# Refining a nanobody against an archaeal mannose-6-phosphate isomerase domain protein

The surface this nanobody covers is a patch of strands and loops where glutamates lie among hydrophobic side chains and exposed backbone. It belongs to an archaeal protein containing a mannose-6-phosphate isomerase type II C-terminal domain. Every structure and outcome described here is computed rather than measured.

Target sequence: MEIKKPKIVEKPWGREIWLAHEGEYAGKILEIKKDEQSSLQYHEIKKESMYVLEGTMKIITEDGSEHILNAGDSITILPGEVHRLYAIEDLRIIEVSTPELDDVVRLEDKYGRAQNQ

Starting nanobody: QVQLVESGGGLVQAGGSLRLSCAASRRTDNIIWMAWFRQAPGKEREFVAKIINKSGVTTYGDSVKGRFTISRDKGKNTVYLQMDSLKPEDTAVYYCAALVVELYGGTVVLDYYWGQGTQVTVSS

Folding the sequences together gives this model.
Amino acid sequence: MEIKKPKIVEKPWGREIWLAHEGEYAGKILEIKKDEQSSLQYHEIKKESMYVLEGTMKIITEDGSEHILNAGDSITILPGEVHRLYAIEDLRIIEVSTPELDDVVRLEDKYGRAQNQ
Amino acid sequence: QVQLVESGGGLVQAGGSLRLSCAASRRTDNIIWMAWFRQAPGKEREFVAKIINKSGVTTYGDSVKGRFTISRDKGKNTVYLQMDSLKPEDTAVYYCAALVVELYGGTVVLDYYWGQGTQVTVSS
Repeated sequence: MEIKKPKIVEKPWGREIWLAHEGEYAGKILEIKKDEQSSLQYHEIKKESMYVLEGTMKIITEDGSEHILNAGDSITILPGEVHRLYAIEDLRIIEVSTPELDDVVRLEDKYGRAQNQ
Repeated sequence: QVQLVESGGGLVQAGGSLRLSCAASRRTDNIIWMAWFRQAPGKEREFVAKIINKSGVTTYGDSVKGRFTISRDKGKNTVYLQMDSLKPEDTAVYYCAALVVELYGGTVVLDYYWGQGTQVTVSS
């Protein structure tokens, strides 16, 4: 049994609170400020599910379609599925996933993280 | 701009095996995944198997899991579908597909490419 405080990772759009990062699974809370967004991205290995705790999320999928998720809605994203998250209101999401937390391929990023810096 | 060419289809008895190949005509570095789909007469196109280009992670449709194996060559320009324990219901045209990332004027565009298809017929 291990009792500890979660790791907090600051992001240009808000922050992540790493609830668990174990060999078999990971869990995070994402806090995304209103009108901020993730990169357009996909994962090579990581499978993840997200649940909206608070606020309203827009997800943009690989065909350009937009989907609105409200508090209580969930989505599962498989490896290779291109997606972008957008916060319509201040947004809190639980993410559960396989443990590959550094597995992200950024195709397009408002904050310049997709380019070689 | 990617051309996909399938081969290896044909007639086979139930319980038999076939190996399909799909060759991509160009660089594979902007391919996110390659996949197989199939379409039987009068049915909608059905997902069969997918392989993520860089990681090699595979996913299968429920109807083929445990019988079919998707793989790729070392150069990652050719994808294979090993089909074992074939059944008459596996009879279909099999299509190779790829999801490709393109850059146009700094804008990311995601394009699907499809092969012409190869016929697989499984007889009793």

Residues are numbered sequentially along each chain, not by an antibody scheme. Each step modifies the template, the best design so far.

## Step 1: W33->H/L110->W

In the binder, W33 of CDR1 rests on target G80, and L110 of CDR3 lies against target E62 and V82. The variant is predicted to engage the target less strongly than the template. No reliable pose emerges, so neither substitution can be singled out, and both are dropped.

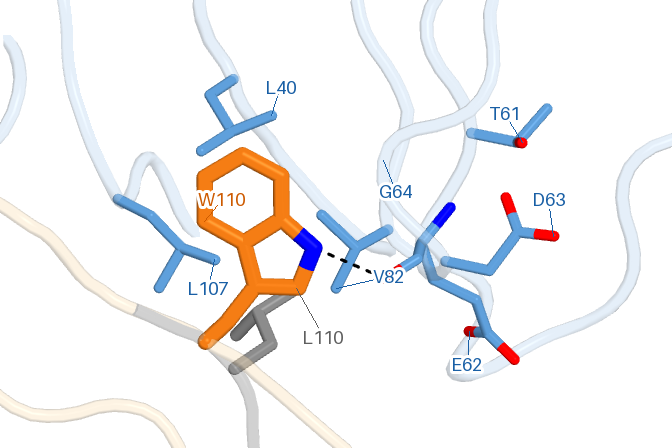
L110->W near target L40, E62, V82 and L107, with the old side chain gray, the new one orange and target residues blue. The close-ups each come from a single predicted structure, whose polar contacts are dashed; the discussion ignores those that don't recur across predictions.

## Step 2: K50->R/I52->L

In CDR2, K50 hydrogen-bonds to the backbone of target P79, while I52 contacts target E44 and P79. The model says this pair strengthens the interface. R50 keeps the backbone bond, L52 lies on P79 and G80, and binder S55 gains a hydrogen bond to E44. The loop may be better seated, through either substitution or both. The pair enters the template.

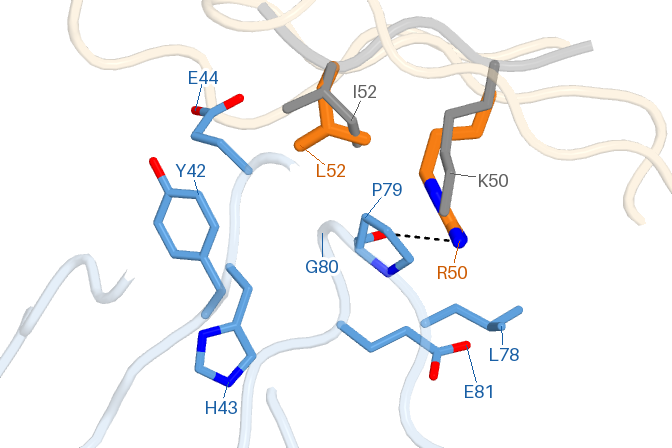
K50->R and I52->L beside target E44, P79, G80 and E81.

## Step 3: R50->M/L110->I

R50 bonds to the target's P79 backbone, and L110 touches target E62, V82 and L107. In silico, the variant looks like a downgrade. M50 only grazes P79, and I110 retains just E62. Methionine's side chain cannot donate a hydrogen bond, a plausible cost, although the reduced packing may also matter. The template stands.

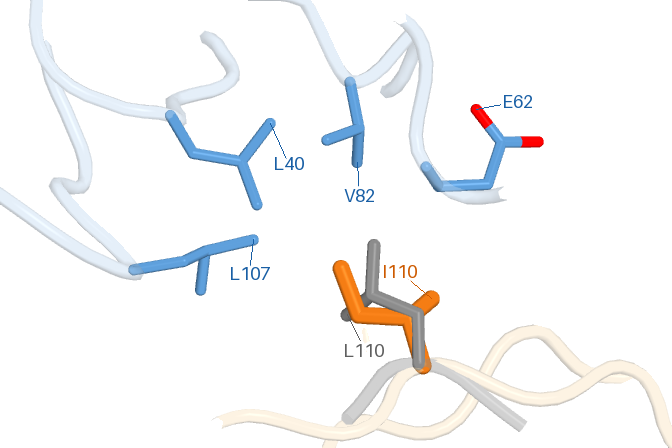
L110->I near target L40, E62, V82 and L107.

## Step 4: W33->H

W33 both covers target G80 and hydrogen-bonds to its backbone. With histidine here, the binder is predicted to engage less strongly, so tryptophan stays. H33 keeps the bond but loses the packing, and new contacts elsewhere do not compensate. Glycine leaves its backbone exposed, and the broad indole probably covers it better than a small imidazole.

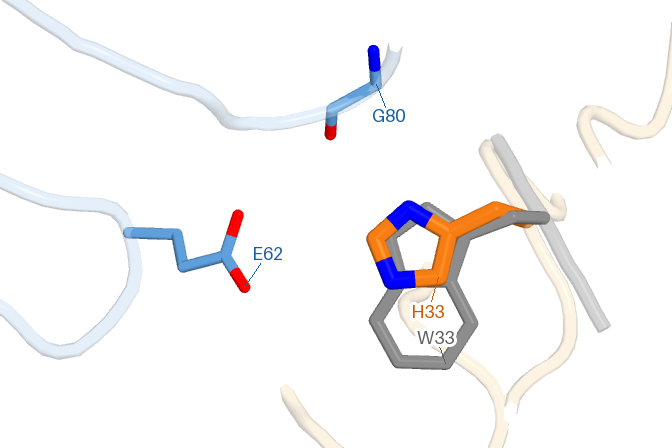
W33->H beside target G80 and E62.

## Step 5: K54->R/V57->I

In CDR2, K54 leans on target E44, and V57 on target I45 and P79. The model indicates a weaker interface, and the pair is discarded. Both larger side chains keep the same partners, so the contacts do not explain the loss.

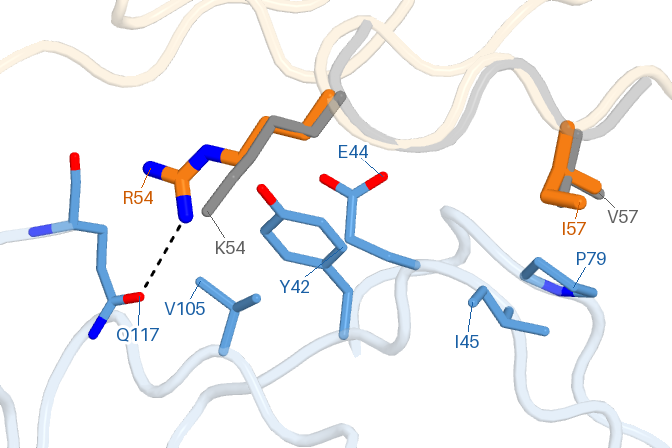
K54->R and V57->I near target E44, I45 and P79.

## Step 6: L110->I/Y112->K

L110 sits against target E62, V82 and L107, while Y112, also in CDR3, packs against E62 and hydrogen-bonds to it. Computationally, this is an upgrade, and both substitutions are kept. K112 forms a salt bridge with E62, whereas I110 merely brushes its neighbors. Charge pairing is the likelier source of the gain, but lysine is not tested alone.

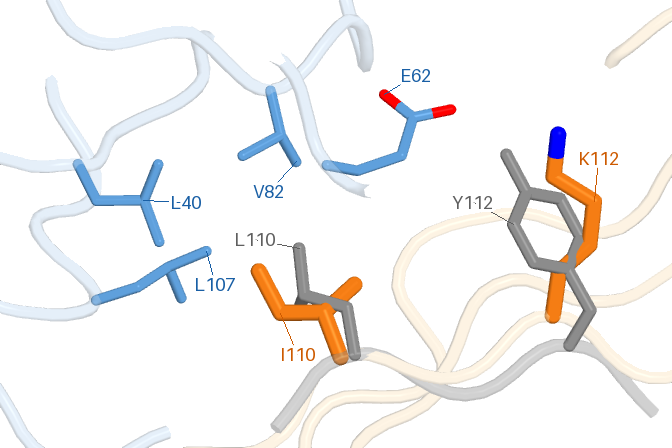
L110->I and Y112->K near target L40, E62, V82 and L107.

## Step 7: L52->V

L52 contacts target P79 and G80. The valine variant is predicted to bind more strongly and becomes the template. V52 spans target E44 and P79, binder I32 gains contact with G80, and binder R50 now forms a salt bridge with target E81. The shorter side chain may let its neighbors settle closer to the target.

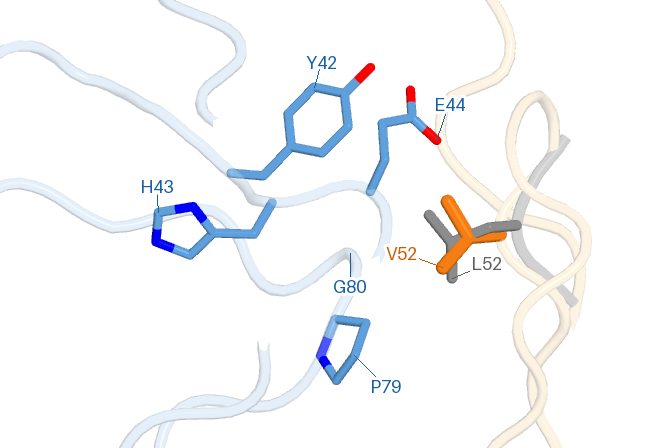
L52->V among target Y42, E44, P79 and G80.

## Step 8: I31->L

I31 in CDR1 has no lasting contact with the target. The model finds binding about the same. L31 makes no steady contact either, which probably explains the indifference, and isoleucine remains.

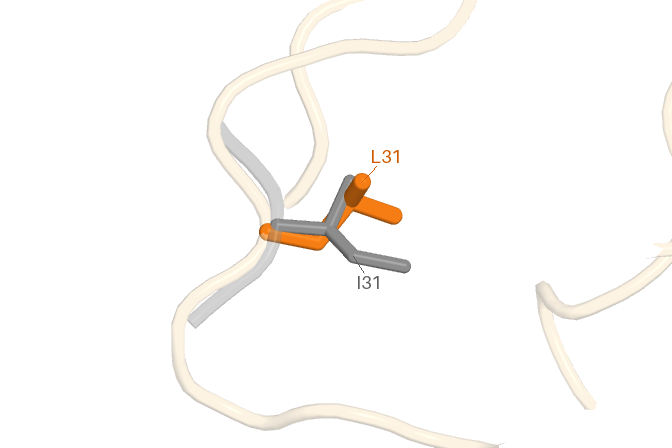
I31->L, with no target residue close enough to be drawn.

## Step 9: V57->D/L99->G

V57 rests on target I45 and P79, and L99 of CDR3 on target E62. In silico, this is a major downgrade, and it is rejected. The variant has no dependable pose. Aspartate would put a charge against nonpolar groups near acidic E44, while glycine removes a side chain and may loosen CDR3. Either could be responsible.

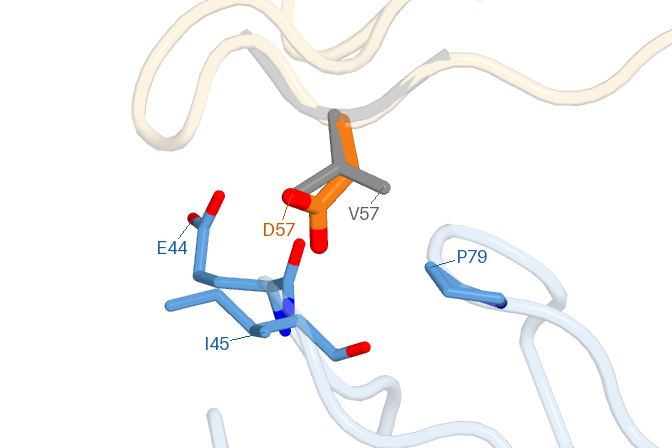
V57->D, laid onto the earlier design's pose, near target E44, I45 and P79.

## Step 10: S55->P/L99->I/V101->I

S55 in CDR2 packs against target E44 and hydrogen-bonds with it, partly through its own backbone. In CDR3, L99 touches target E62 and V101 touches target L107. Predicted binding is far weaker, and the template is unchanged. The isoleucines keep those partners. P55 contacts target E44 and I45 without hydrogen bonds, and binder V52 and K54 lose E44. Proline has neither a hydroxyl nor a backbone NH, making it the leading suspect.

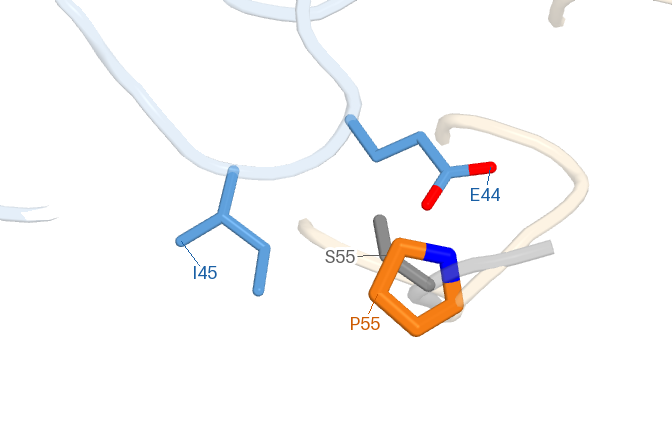
S55->P beside target E44 and I45.

## Step 11: R50->K/V52->P/L103->W

R50 pairs with target E81, V52 contacts target E44 and P79, and L103 of CDR3 has no steady partner. The model says the interface weakens sharply, so none is kept. K50 preserves the salt bridge, binder K54 gains one with E44, and W103 reaches target L107 and Q117. However, P52 loses E44, and the hydrogen bonds from binder W33 and S55 disappear. Proline may distort CDR2, and the added contacts apparently cannot make up the loss.

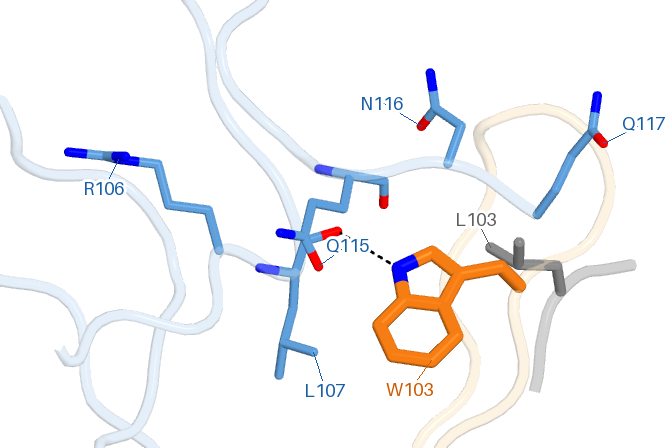
L103->W near target R106, L107 and Q117.

## Step 12: W33->H/V57->H/T59->K

W33 covers and bonds to target G80, V57 lies on target I45 and P79, and T59 of CDR2 skims target L78. The computed result is a large downgrade, and the set is abandoned. K59 now packs against L78, but H33 loses its hydrogen bond, H57 loses I45, and binder K112 loses its salt bridge. W33->H is unfavorable alone, and a polar ring at 57 may add to the cost.

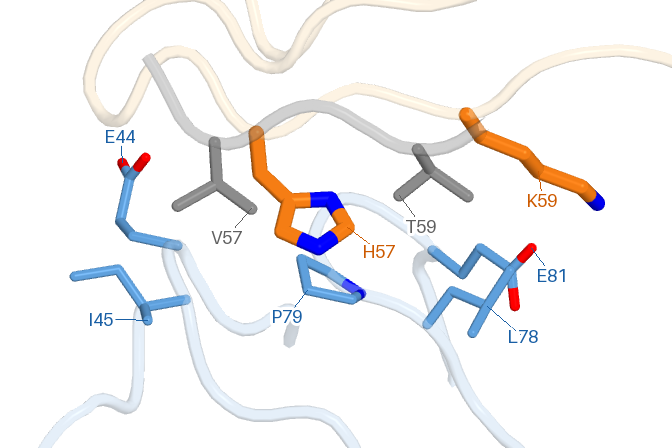
V57->H and T59->K near target I45, L78, P79 and E81.

## Step 13: R50->L/I110->W

R50 forms its salt bridge with target E81, and I110 lightly touches target L40, E62 and L107. The variant is predicted to engage far less strongly and is set aside. No credible pose is found. Leucine cannot pair with E81, and tryptophan may be too bulky at 110, as step 1 also suggests, though neither step isolates it.

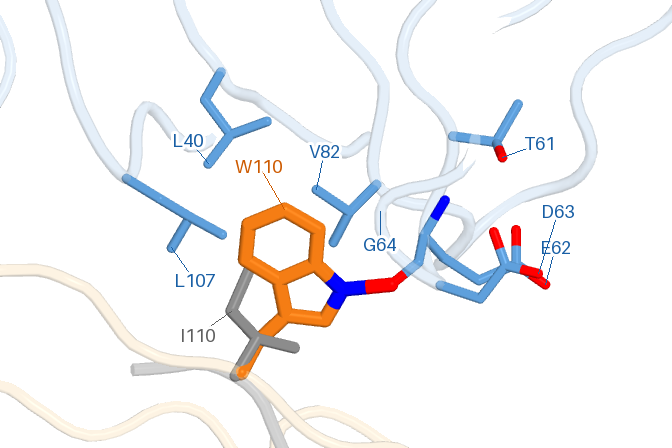
I110->W among target L40, E62, V82 and L107.

## Step 14: K54->N

K54 lies against target E44. According to the model, asparagine leaves the interface about as strong. N54 adds a hydrogen bond to E44 while the backbone of binder S55 gives one up, apparently an even trade. The template keeps lysine.

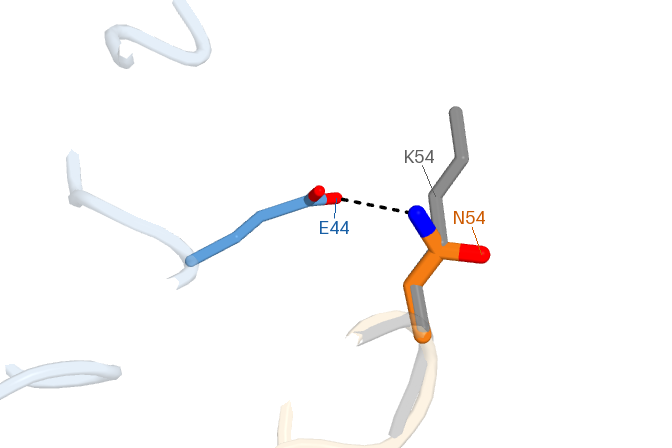
K54->N beside target E44.

## Step 15: K54->N/V101->P/D111->R

K54 contacts target E44, V101 contacts target L107, and D111 of CDR3 has no steady partner. In silico, this combination is an upgrade, and all three are adopted. N54 makes the same trade as before, P101 stays on L107, R111 has no lasting contact, and binder I110 now packs against target L40. Since K54->N alone is neutral, the gain probably involves the CDR3 substitutions. Proline may stiffen the loop, and replacing aspartate with arginine may suit this acidic surface at a distance.

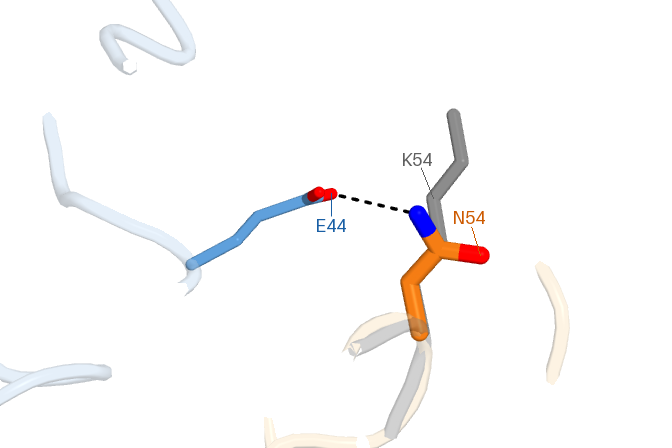
K54->N, one of this step's substitutions, beside target E44.

## Step 16: R50->K/S55->L

R50 pairs with target E81, and S55 packs against target E44 and bonds to its backbone. The variant is predicted to bind far less strongly and is not kept. K50 trades the salt bridge for the target's P79 backbone, while L55 touches target E44 and I45 but forms no hydrogen bond. Lysine does reach E81 in step 11, so the missing serine hydroxyl may matter here, directly or by shifting the loop.

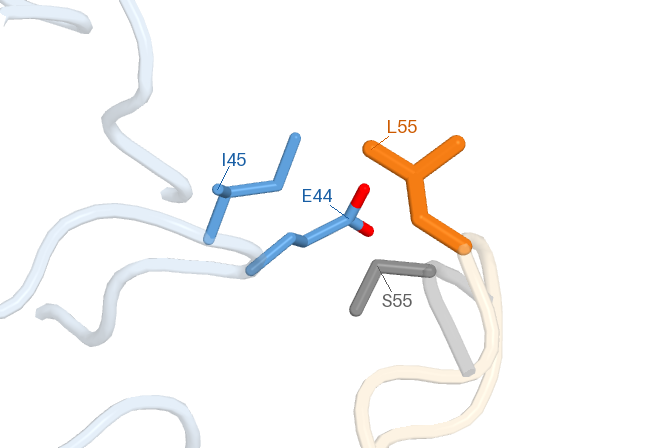
S55->L beside target E44 and I45.

## What the target asks of a binder

The best design comes from step 15 and carries K50->R/I52->V/K54->N/V101->P/L110->I/D111->R/Y112->K. It has a confidently modelled interface and is predicted to bind far better than the starting nanobody.

Final sequence: QVQLVESGGGLVQAGGSLRLSCAASRRTDNIIWMAWFRQAPGKEREFVARIVNNSGVTTYGDSVKGRFTISRDKGKNTVYLQMDSLKPEDTAVYYCAALVPELYGGTVVIRKYWGQGTQVTVSS

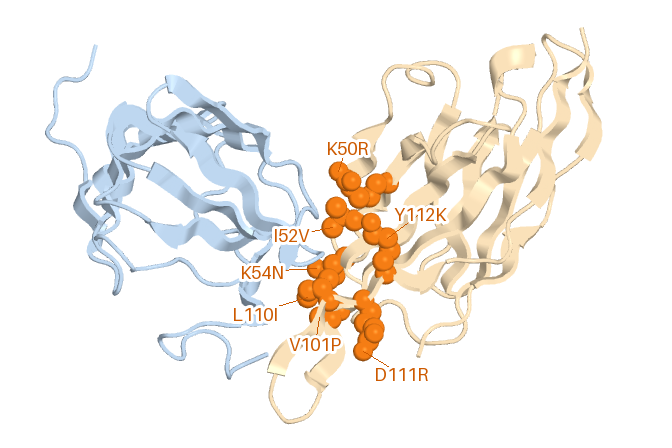
The final complex, with the target pale blue, the binder pale orange and side chains that differ from the start as orange spheres.

The predictions favor a matching partner for each contacted glutamate. Binder R50 and K112 supply positive charges for target E81 and E62, while N54 and S55 hydrogen-bond with target E44, although lysine serves about as well at 54.

They also favor a broad aromatic, W33, over target G80, and compact nonpolar side chains elsewhere. Binder V52 and V57 cover target E44, I45 and P79, I32 meets target Y42 and G80, L99 rests on target E62, and P101, V108 and I110 cover the strands around target L107 and L40.

Histidine at binder position 33 is disfavored on its own. Other warnings come only from combined substitutions: nonpolar residues at 50, proline at 52, loss of serine at 55, polar or charged residues at 57, glycine at 99 and tryptophan at 110. In these predictions, extra packing tends not to repay the loss of hydrogen bonds to the target's backbone.